# Mutating a minibinder against an HPF/RaiA family protein

The target is an HPF/RaiA family ribosome-associated protein from Bacteria candidate phyla.

Target sequence: MADITLTTAFSTVMGPDQEAIKRLLTETVEQIAQDDKSFTRAKLVFTESDERCGLTAELDGVKKEGVPLQLDLETLEDAQTAAGARAQLKEALRLYFRRVMGKP

Starting binder sequence: SLSRAEIREYARVFLAGLPDRGLSPRKKLRRELVRAVIAGGGELPSAEESRRIREAAGVDESEYPDLEALTARSVFRAVLIGALRRRAQ

Every structure and binding effect described here, however plausible, is computed rather than measured.

## Trial 1: R77M

Does R77M help or hurt?

Prediction: It hurts. Arg77, in the binder's fourth helix, forms salt bridges with the target's Asp17, Glu51 and Glu77. Methionine is long but uncharged, which probably explains why the variant cannot be placed reliably. The starting design remains the parent sequence.

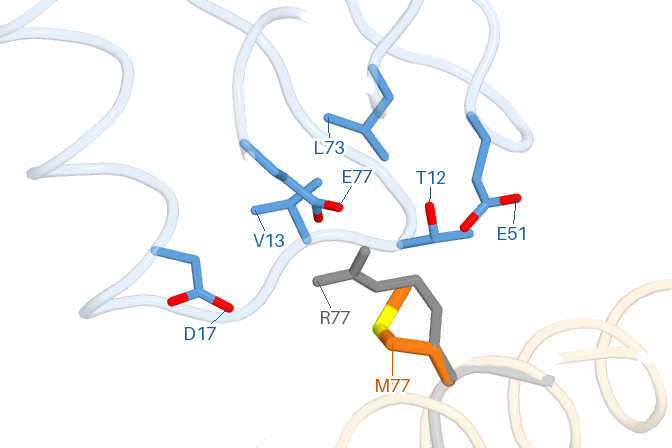
R77M overlaid on the earlier pose, with the old side chain gray, the new one orange, and target residues including Asp17, Glu51 and Glu77 blue. These views use one predicted model apiece and draw its polar contacts as dashes; the discussion ignores those that don't recur across predictions.

## Trial 2: K27M

Put plainly, does K27M help or harm binding?

Prediction: It harms it. Lys27, in the binder's second helix, pairs with the target's Asp72 and Glu74. With methionine the binding position becomes uncertain, suggesting that this acidic patch needs a positive partner.

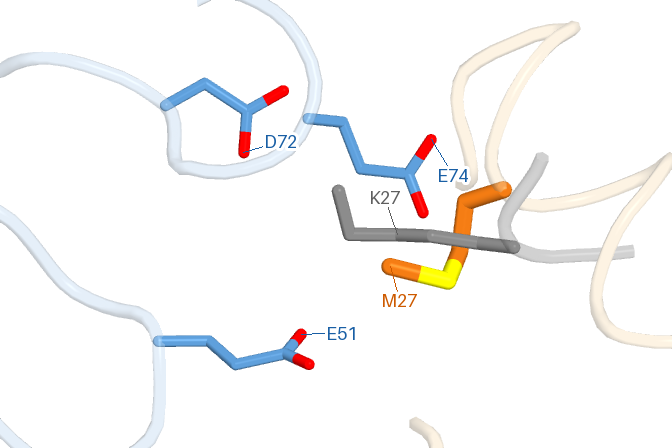
K27M with target Glu51, Asp72 and Glu74.

## Trial 3: R85E

How does R85E compare with the parent sequence in affinity?

Prediction: It falls short. The binder's Arg85, late in helix 4, forms a salt bridge with Asp50 in a target loop. Glutamate presumably turns attraction into repulsion, and no dependable complex emerges.

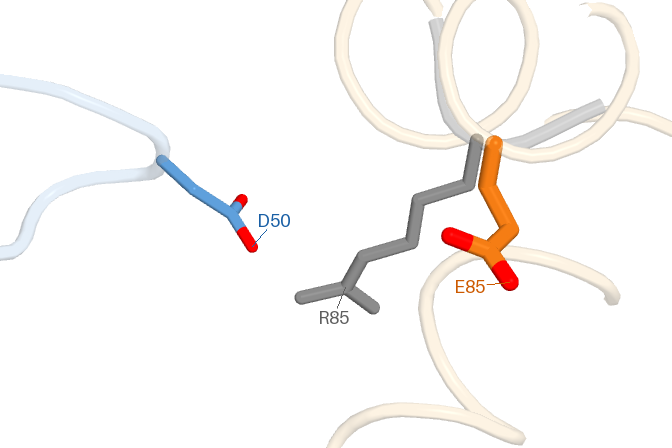
R85E overlaid on the earlier pose, with target Asp50.

## Trial 4: I81T

Does I81T help or hurt?

Prediction: It helps. The binder's Ile81, in helix 4, rests against the target's Thr12 and Glu51. Threonine gives up Thr12 but keeps Glu51 and hydrogen-bonds to it, so a hydroxyl seems a better neighbor for this carboxylate.

Elsewhere, binder Arg26 settles against target Asp78, binder Arg73 forms a salt bridge with that aspartate, and binder Leu84 meets target Thr12. Binder Phe76 leaves target Met14. I81T joins the parent sequence.

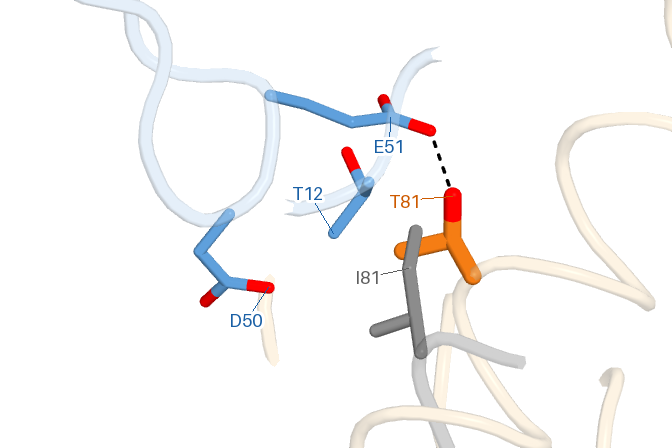
I81T with target Thr12, Asp50 and Glu51.

## Trial 5: E63Y

Is E63Y a help or a harm to binding?

Prediction: A severe harm. From a binder loop, Glu63 hydrogen-bonds to the backbone of Ala83 and Gly84, where a target helix begins. A carboxylate suits the exposed amides of a helix's first turn, and bulky tyrosine is probably a poor substitute. The variant's placement is unreliable.

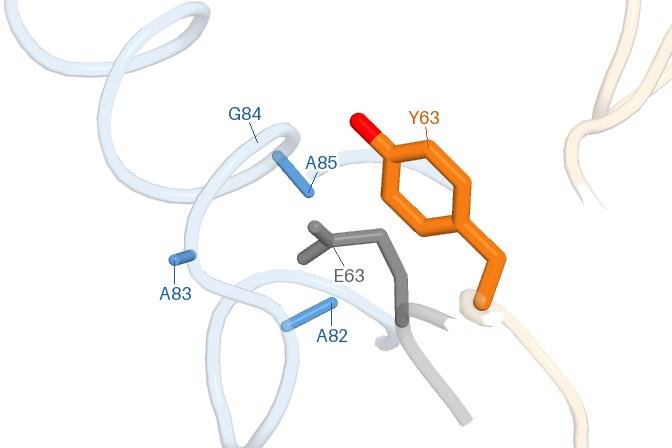
E63Y overlaid on the earlier pose, with target Ala82, Ala83, Gly84 and Ala85.

## Trial 6: S24T

How does S24T measure up to the parent sequence?

Prediction: It outperforms it. Neither serine nor threonine at this binder loop position holds a lasting contact with the target here, but nearby binder Arg26 gains a salt bridge to target Glu74. The branched side chain may steady the approach to helix 2. S24T is carried forward.

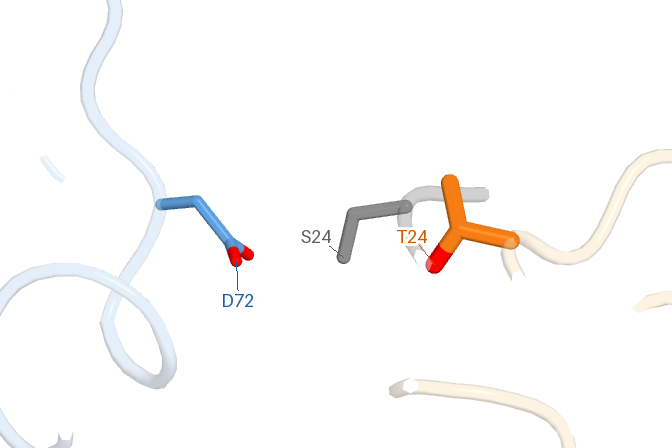
S24T with target Asp72.

## Trial 7: L29R

Does L29R help or hurt?

Prediction: It hurts badly. Leu29, in the binder's second helix, has no persistent partner on the target, and the arginine variant finds no trustworthy binding position. The contacts do not explain the loss.

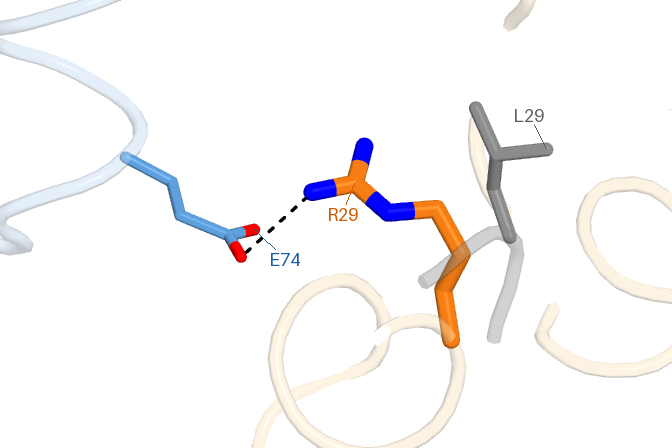
L29R with target Glu74.

## Trial 8: L18N/K27S/R73S

Plainly, does L18N/K27S/R73S help or harm binding?

Prediction: It harms it greatly. Binder Lys27 pairs with target Asp72 and Glu74, and binder Arg73 with target Asp78, while the binder's loop residue Leu18 makes no regular contact. Serines cannot supply those salt bridges, a likely reason the complex becomes uncertain, though the blame cannot be divided among the mutations.

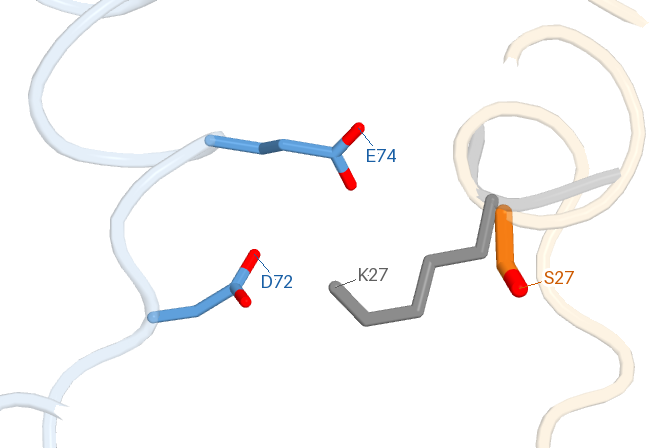
K27S overlaid on the earlier pose, with target Asp72 and Glu74.

## Trial 9: R54Y

How does R54Y compare with the parent sequence in affinity?

Prediction: It falls far short. Arg54 lies in the binder's third helix, away from the target, yet with tyrosine there the binder cannot be positioned reliably. No lost contact accounts for this.

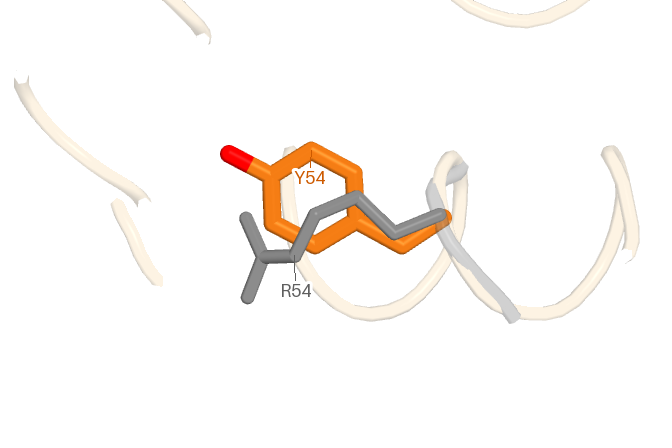
R54Y overlaid on the earlier pose, with no target residue close enough to draw.

## Trial 10: L84A

Does L84A help or hurt?

Prediction: It helps. Leucine and alanine both touch the target's Thr12 from the binder's fourth helix, and binder Arg77 now also leans on target Leu73. The smaller, helix-friendly side chain may let the surfaces settle together more easily. The parent sequence now carries S24T/I81T/L84A.

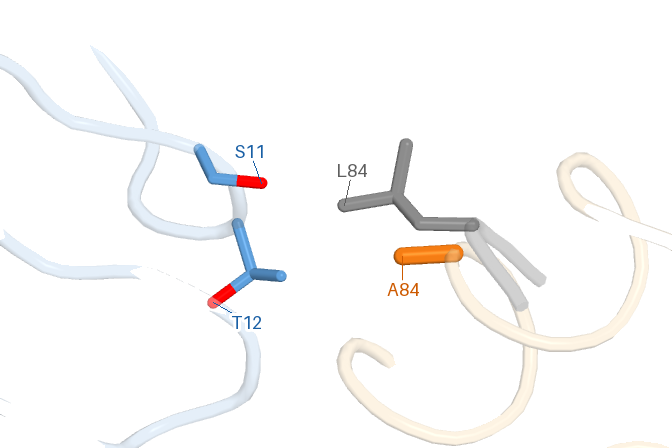
L84A with target Ser11 and Thr12.

## Trial 11: L67P

Does binding gain or suffer from L67P?

Prediction: It suffers heavily. Leu67, early in the binder's fourth helix, does not engage the target consistently. Proline restricts the backbone and lacks an amide hydrogen, so it may distort this stretch and leave the binding position unresolved.

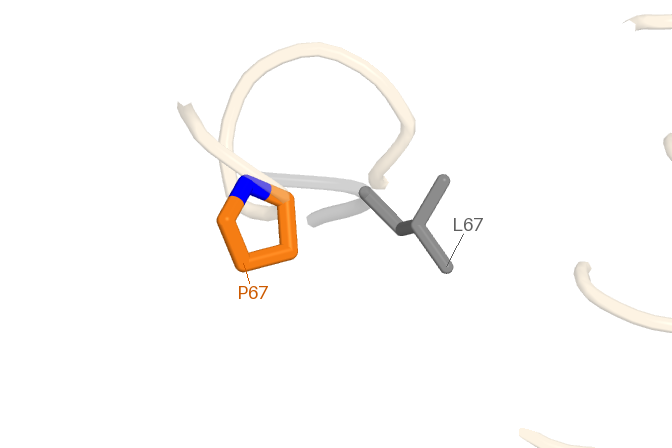
L67P overlaid on the earlier pose, with no target residue close enough to draw.

## Trial 12: L29R

With L84A now in place, how does L29R compare with the parent sequence?

Prediction: It falls far short. The binder's Leu29 still has no target contact to lose, and the arginine variant again yields no dependable complex. The cause remains unclear.

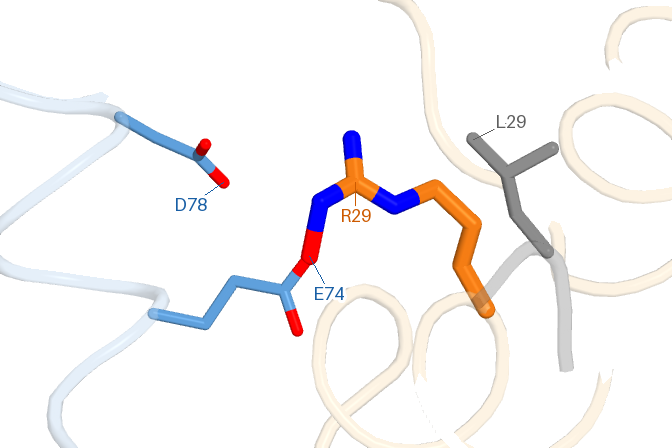
L29R with target Glu74 and Asp78.

## Trial 13: R8V

Does R8V help or hurt?

Prediction: It hurts. Neither arginine nor valine reaches the target from this spot in the binder's first helix. Valine is less comfortable in helices and removes a positive charge facing an acidic partner protein, so the cost may be indirect.

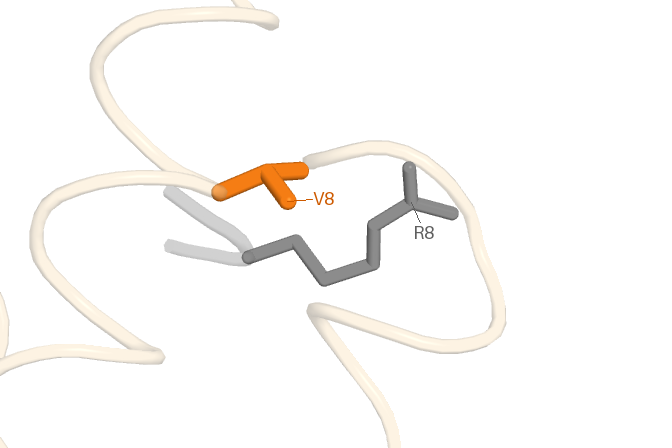
R8V, with no target residue close enough to draw.

## Trial 14: F14K

Put plainly, does F14K help or harm binding?

Prediction: It harms it severely. Phe14, in the binder's first helix, only grazes the target's Glu51. Lysine might seem a natural partner for that acid, but the variant has no reliable placement. Perhaps the aromatic ring supports the binder's own fold.

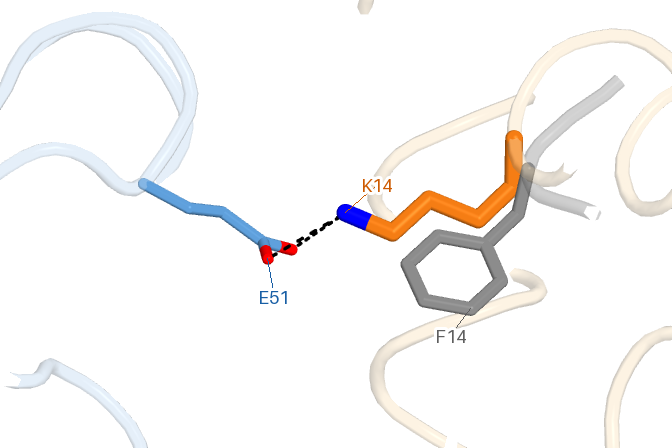
F14K with target Glu51.

## Trial 15: K27E

Where does K27E stand against the parent sequence?

Prediction: Far below it. The binder's Lys27 pairs with target Asp72 and Glu74, and glutamate would set a negative charge against them. As with methionine, the complex becomes uncertain, and the larger penalty is consistent with added repulsion.

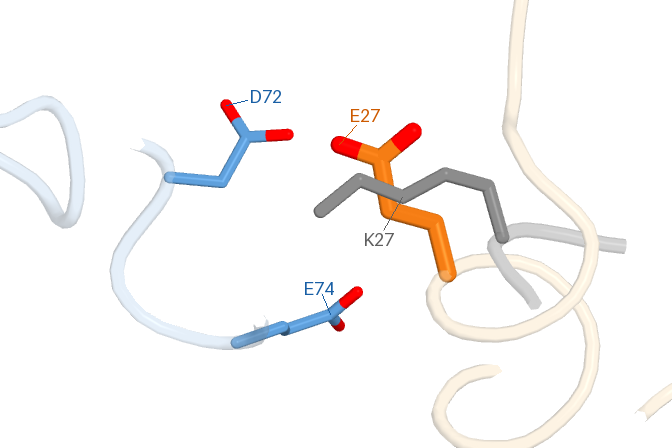
K27E with target Asp72 and Glu74.

## Trial 16: R8V/L29R/I38V

Does R8V/L29R/I38V help or hurt?

Prediction: It hurts badly. Binder Arg8 in helix 1, and Leu29 and Ile38 in helix 2, all lack lasting target contacts, so the interface offers no explanation for the unreliable placement. R8V and L29R each lose alone, and the share of I38V is unknown.

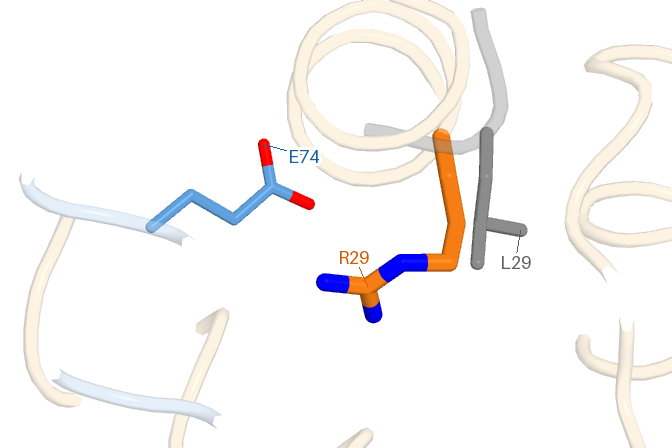
L29R in this triple variant, with target Glu74.

## Trial 17: R73D

Is R73D a help or a harm to binding?

Prediction: A large harm. The binder's Arg73, in helix 4, lies against target Asp78 and forms a salt bridge with it. Aspartate is short and negative, so it is probably repelled by this acidic helix. No convincing complex results.

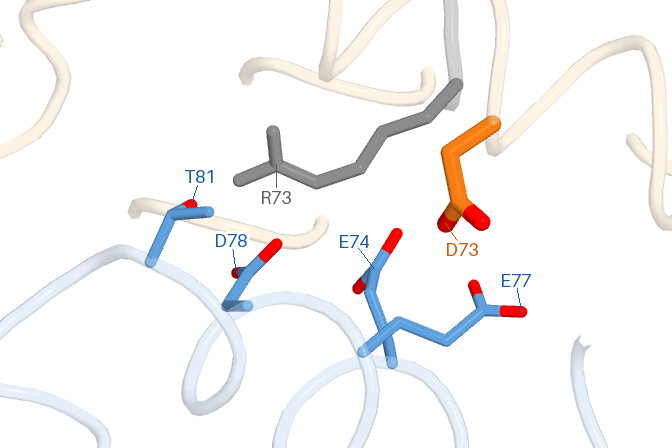
R73D overlaid on the earlier pose, with target Glu74, Glu77, Asp78 and Thr81.

## Trial 18: L29R/R54Y/L67P

How does L29R/R54Y/L67P compare with the parent sequence in affinity?

Prediction: It falls far short. None of the replaced residues, in binder helices 2, 3 and 4, holds on to the target, and the variant's position is uncertain. Each mutation also loses alone, and none can be singled out here.

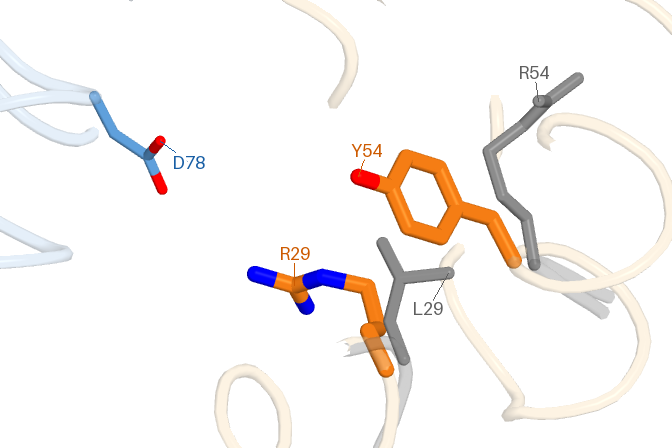
L29R and R54Y overlaid on the earlier pose, with target Asp78.

## Trial 19: L29R/I38V/R54Y

Does L29R/I38V/R54Y help or hurt?

Prediction: It helps. Where binder Leu29 has no partner, Arg29 forms a salt bridge with target Asp78. Binder positions 38 and 54 stay out of contact before and after. Binder Thr24 now touches and hydrogen-bonds to target Asp72, and binder Arg26 hydrogen-bonds to target Thr75.

The new salt bridge suits this acidic surface, but L29R and R54Y each lose heavily alone, and I38V is never tried by itself. The gain belongs to the combination, and the contacts do not reveal why it works. All three mutations are kept.

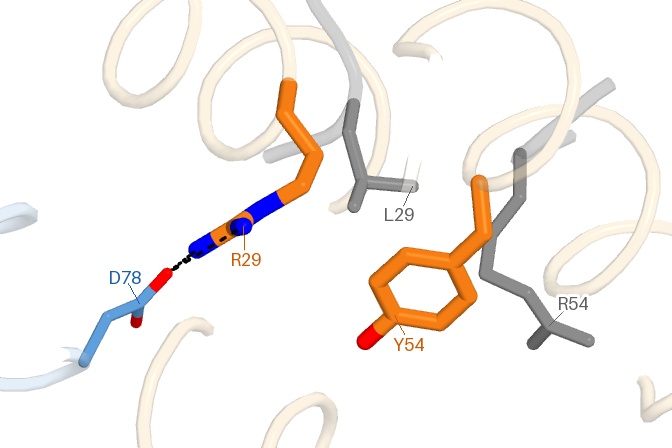
L29R and R54Y with target Asp78.

## The best design

The best design carries S24T/L29R/I38V/R54Y/I81T/L84A. It is predicted to bind far better than the starting design, and its modelled interface is well defined.

Final binder sequence: SLSRAEIREYARVFLAGLPDRGLTPRKKRRRELVRAVVAGGGELPSAEESRRIYEAAGVDESEYPDLEALTARSVFRAVLTGAARRRAQ

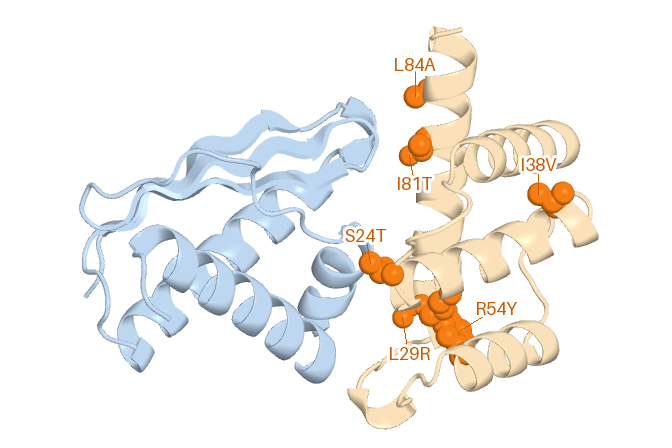
The whole final complex, with the target pale blue, the binder pale orange and the side chains that differ from the start as orange spheres.

## What this target wants

The predictions favor long, positive side chains facing the target's acids. In the binder's second helix, Arg26 and Arg29 pair with target Asp78, Lys27 with Glu74, and Arg30 with Glu51 and Glu74. In its fourth helix, Arg77 pairs with target Asp17 and Glu77, and Arg85 with Asp50. Binder Arg73 also seems worth keeping, although its salt bridge is not seen in the final complex.

Around these charges, the predictions favor well-placed hydrogen bonds: binder Thr24 to target Asp72, Thr81 to Glu51, Tyr64 to Asp78, and Glu63 to the backbone of Gly84. At binder position 84, small alanine is preferred to leucine.

They disfavor removing the positive charge at binder position 27 or 77, placing an acid at 27, 73 or 85, and introducing tyrosine at 63, proline at 67, lysine at 14 or valine at 8. Extra positive charge is not automatically a gain, and arginine at 29 is favored only together with Val38 and Tyr54.